Researcher: The target is a stress-response A/B barrel domain-containing protein from leotiomyceta. Its site spans strands, neighbouring loops and a helical flank.

Target sequence: MAPITRVTMIKLREEDIDMALKGFETFAKTQTKEGKPYILSMEAGPARGSVRDQGYTFVTKSVFTCVDDQKFYEDKCPAHQEYKTFLKENTSGVSGLISVNFEPSCSFSI

Starting minibinder, 64 residues: SLQAVMAELSRMTAEMTTLERQIRGKENGEPDGNAPYSLDELRRMLAPVRREFKEGSPILIAYL

Modeller: All structures and binding changes here are computational predictions, not observations.

Researcher: What does A62→D do in the binder's second helix?

Modeller: The predicted effect is strongly negative. A62 makes a backbone hydrogen bond to target K84, and with aspartate the binder has no reliable placement. A nearby lysine apparently does not guarantee that an acid fits.

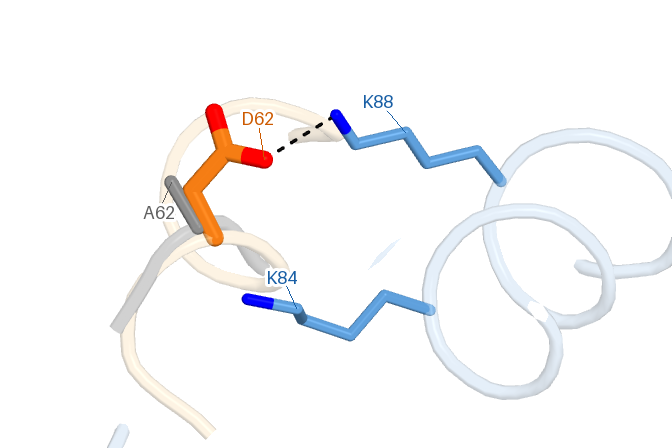
A62→D beside target K84 and K88, with the old side chain gray, the new orange and target residues blue. Each close-up shows one of several predicted models, with close polar atoms joined by dashes; only those that persist from model to model count as bonds in the text.

Researcher: And T13→H/E15→R/Y63→R, across both helices?

Modeller: The modelled interaction gets much weaker. Originally T13 grazes target S95, binder E15 has no steady partner, and Y63 rests on target L97. The variant's position is uncertain. Putting charge against leucine may hurt, but no edit is isolated.

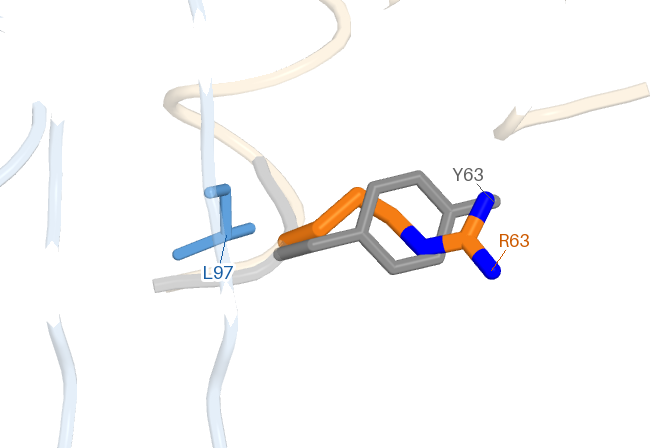
Y63→R beside target L97.

Researcher: What about A7→R/L9→A/Y63→Q?

Modeller: This is predicted to be very damaging, leaving no dependable pose. A7 has no lasting contact, but L9 covers target S95 and Y63 meets target L97, so lost nonpolar surface is a possible cause.

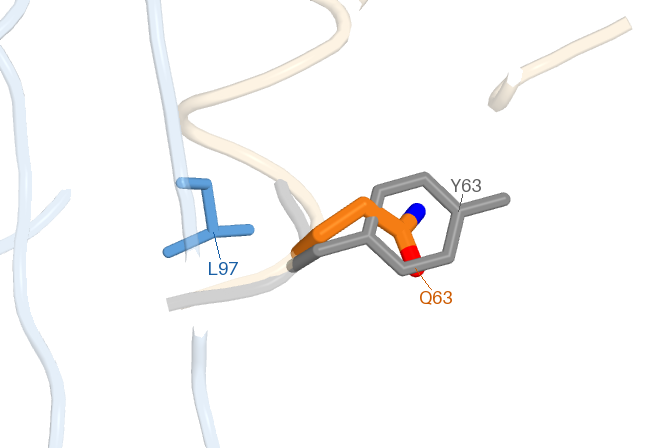
Y63→Q beside target L97.

Researcher: What happens with L60→I, in the second helix?

Modeller: The modelled interaction gets stronger, and this becomes the baseline. Leucine lies along target V94, S95 and G96, whereas isoleucine meets V94 and L97. Branching nearer the backbone may suit those hydrophobic side chains, although binder Y63 and L64 lose their packing against target L97.

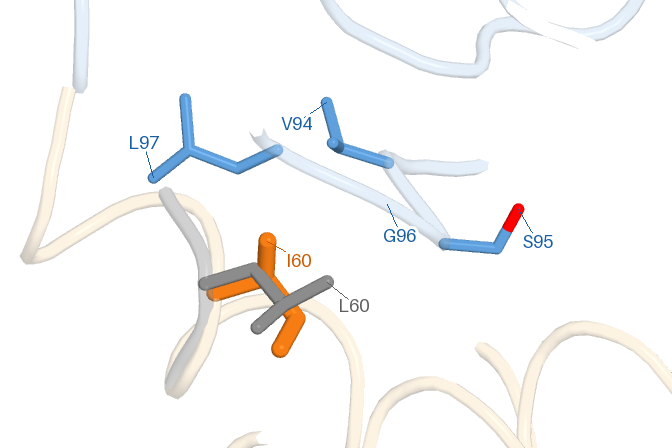
L60→I beside target V94 through L97.

Researcher: With I60 in place, what of S10→R/A62→M/L64→E?

Modeller: The predicted effect is sharply negative, with no clear docking. In the baseline, S10 brushes target K11 and S95, while A62 and L64 make backbone hydrogen bonds to target K84 and R6, respectively. L64 also leans on K84. Added bulk or charge could disturb this arrangement.

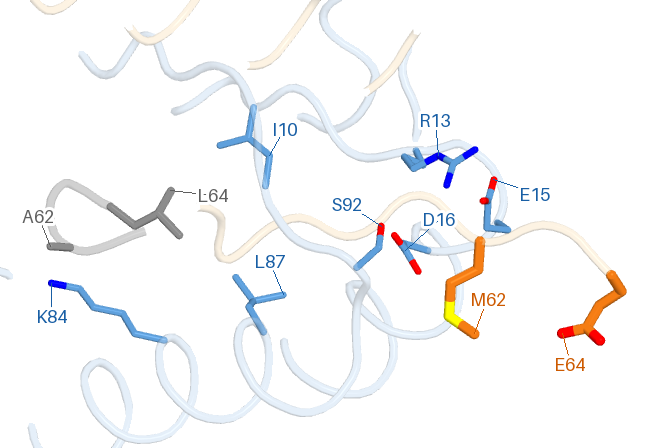
L64→E and A62→M laid onto the earlier pose, with target residues including K84 and L87.

Researcher: How does F53→N/K54→H/I60→L fare?

Modeller: It is predicted to be highly damaging, and its placement is unresolved. F53 normally covers target S92, G93 and S95, and K54 hydrogen-bonds to the backbone of target K88 and T91. Shorter replacements may lose both holds, while the step also undoes the isoleucine edit.

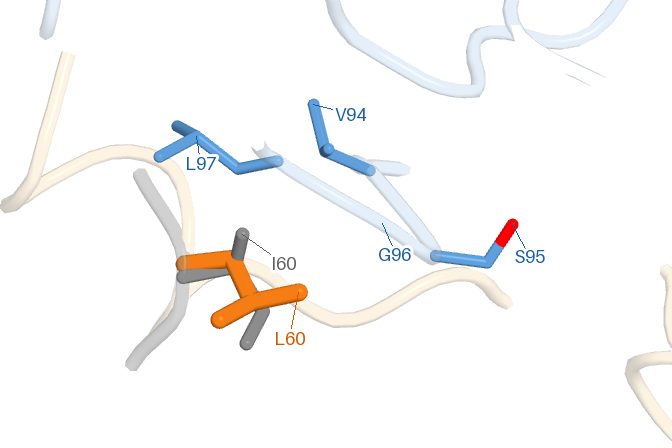
I60→L beside target V94 through L97.

Researcher: And I61→T alone?

Modeller: The modelled interaction becomes far weaker. I61 nestles among target K84, L87, K88 and V94, where even the lysines offer hydrocarbon stems. Threonine yields no trustworthy pose, probably because it is too small and polar for that patch.

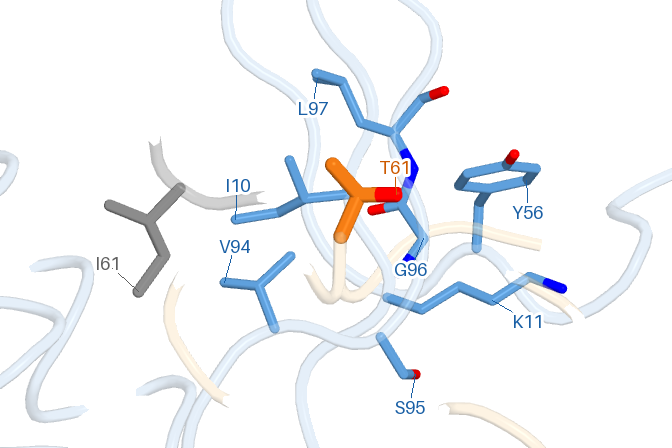
I61→T laid onto the earlier pose, with target residues including V94 and L97.

Researcher: What follows from M16→E/T17→Y/A62→Q?

Modeller: A large negative effect is predicted, without a settled pose. M16 and T17 only skim target R13, while A62 bonds to target K84. Enlarging residue 62 again accompanies a loss, though the first-helix edits may contribute.

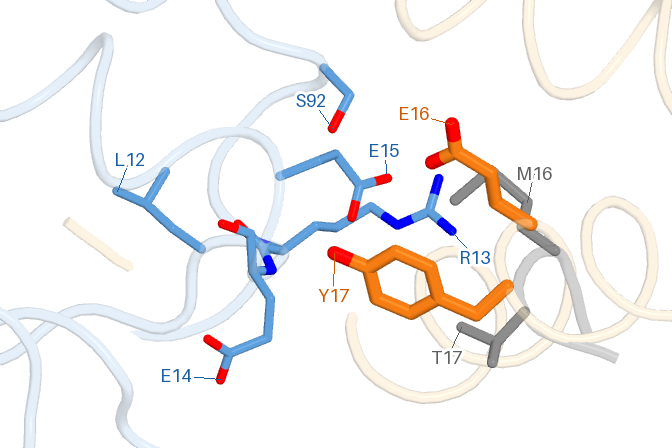
T17→Y and M16→E laid onto the earlier pose, with target L12 through E15.

Researcher: What does T17→I do by itself?

Modeller: It is predicted to be very damaging. Both side chains make only glancing contact with target R13, so the contacts do not explain this.

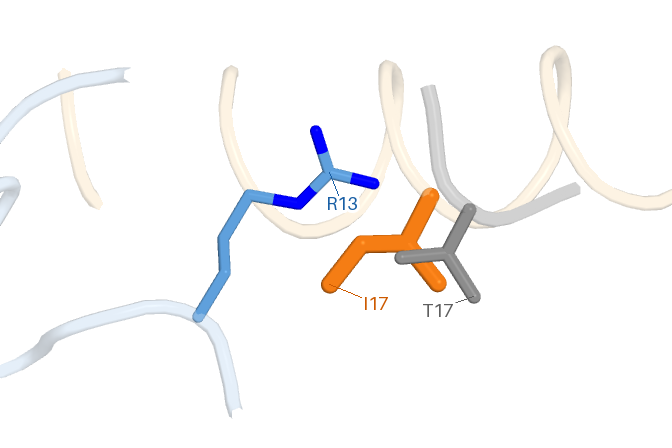
T17→I beside target R13.

Researcher: How about F53→H/K54→F/L64→K?

Modeller: The modelled interaction gets much weaker, and docking is uncertain. Histidine puts a more polar ring by target G93, phenylalanine cannot donate lysine's side-chain hydrogen bonds, and K64 would bring positive charge near target R6 and K84. Any could matter.

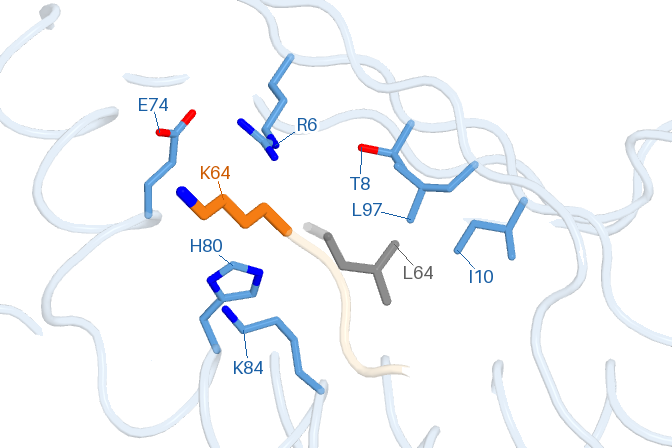
L64→K with target residues including R6, H80 and K84.

Researcher: And F53→R on its own?

Modeller: The predicted effect is strongly negative, with no convincing placement. Target G93 has no side chain, leaving backbone accessible to a flat ring. Flexible, charged arginine is probably a poor substitute.

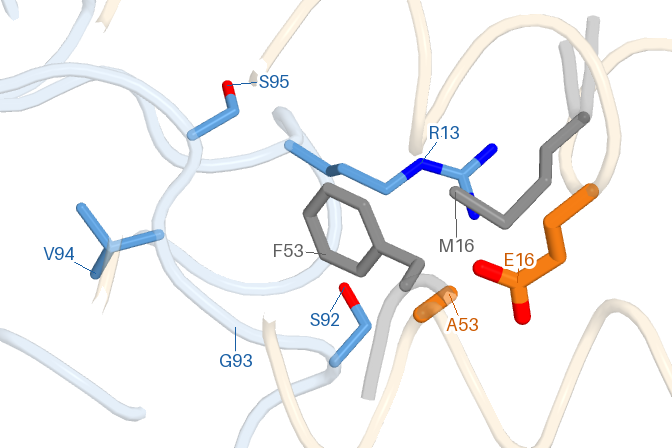
F53→A and M16→E, a separate variant laid onto the earlier pose, with target R13 and S92 through S95.

Researcher: Before that single edit in the order of steps comes M16→E/F53→A/I61→K. How does it compare with the baseline?

Modeller: It is predicted to be severely damaging, also without a reliable pose. Beyond changing M16's faint contact with target R13, it removes the ring over target G93 and puts charge by target L87 and V94. As with F53→R, lost hydrophobic packing is plausible.

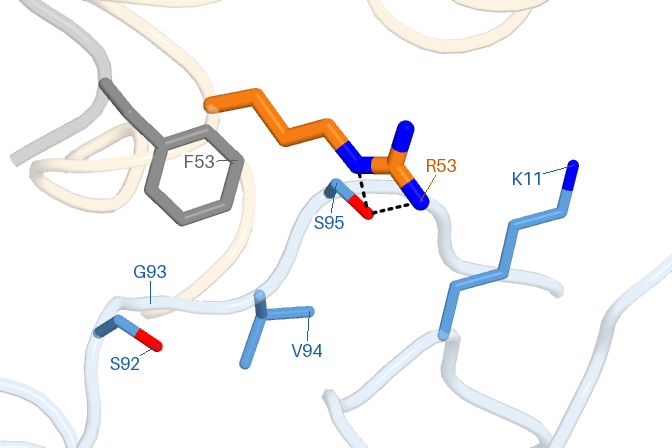
The single edit F53→R beside target K11 and S92 through S95.

Researcher: What about T13→V/E20→H/F53→M?

Modeller: The modelled interaction is far weaker, its geometry unclear. In the baseline, T13 rests against target R13 and E20 forms a salt bridge with it. Histidine removes that negative charge and methionine removes the ring at 53, but their effects cannot be separated.

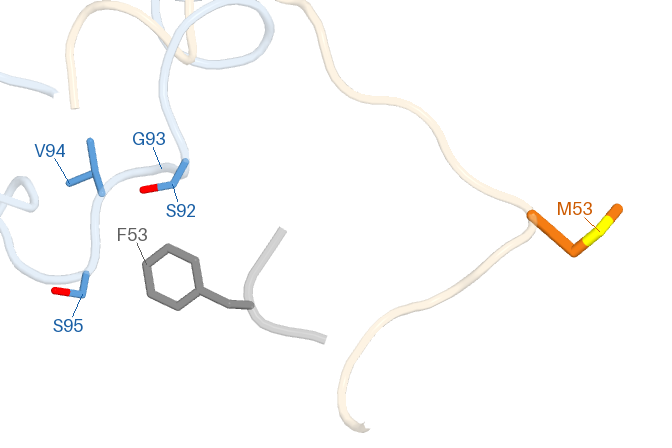
F53→M laid onto the earlier pose, with target S92 through S95.

Researcher: And S10→T, in the first helix?

Modeller: It is predicted to be tolerated, with essentially no change, so the baseline keeps serine. Both small hydroxyl-bearing residues just brush target K11 and S95.

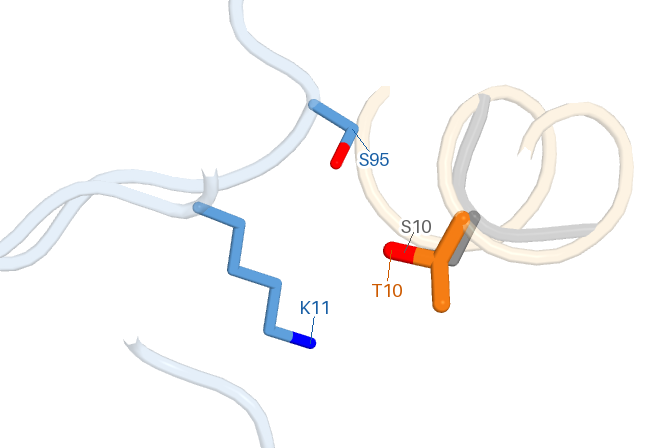
S10→T beside target K11 and S95.

Researcher: What does P58→A/I60→L/Y63→E do?

Modeller: The combination is predicted to be advantageous and becomes the baseline. A58 keeps proline's contact with target K88, L60 returns to target V94, S95 and G96, and E63, like the tyrosine, grazes target R6 and L97. Binder F53 and L64 lose packing against target S92 and K84, respectively. Removing proline may steady the second helix, and glutamate may complement target R6, but neither is isolated.

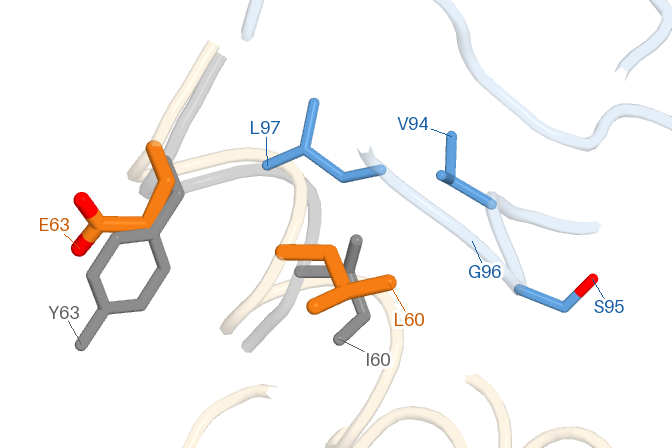
I60→L and Y63→E with target V94 through L97.

Researcher: From there, what of L9→A/S10→E/T13→S?

Modeller: The predicted effect is neutral, and the baseline stays. A9 still meets target S95, E10 gains a salt bridge with target K11, and S13 lightly touches target R13 and S95. Other contacts form, but L60 leaves target G96. Gains may be offset by losses, including leucine's bulk at 9.

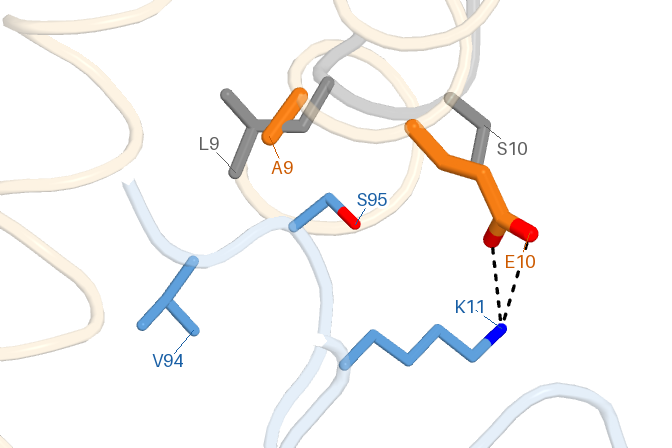
L9→A and S10→E with target K11, V94 and S95.

Researcher: Which design comes out best?

Modeller: The one carrying P58→A/Y63→E, with leucine restored at 60. Its modelled interaction is much stronger than the start's, and its interface is confidently predicted.

Final sequence: SLQAVMAELSRMTAEMTTLERQIRGKENGEPDGNAPYSLDELRRMLAPVRREFKEGSAILIAEL

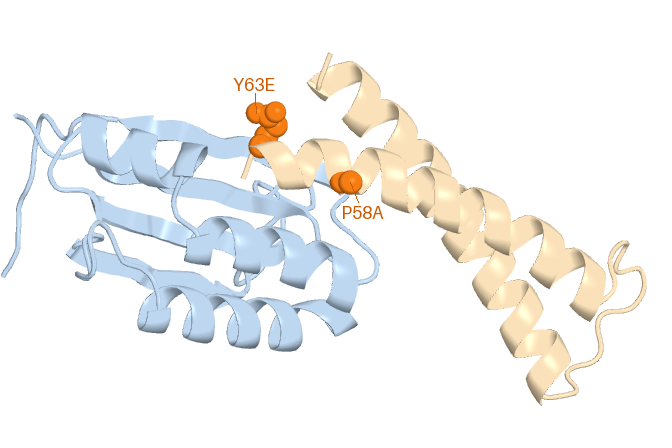
The final complex, with the target pale blue, the binder pale orange and side chains differing from the start as orange spheres.

Researcher: What does this target want from a binder?

Modeller: The predictions favor a hydrophobic helical face along target G93 through L97: aromatic F53 over the loop, leucine or isoleucine at 60 along the strand, and I61 against target L87 and V94. Binder M6 and L9 extend that surface, though alanine at 9 is tolerated in one combination.

Around it, they favor keeping K54 and S57 hydrogen-bonded to the target's backbone, acidic E20 paired with target R13, and the backbone bonds from A62 and L64 to target K84 and R6. Alanine at 58 and glutamate at 63 are favored together with L60. They argue against charge at 53, a small polar residue at 61, aspartate and perhaps other larger residues at 62, and isoleucine at 17.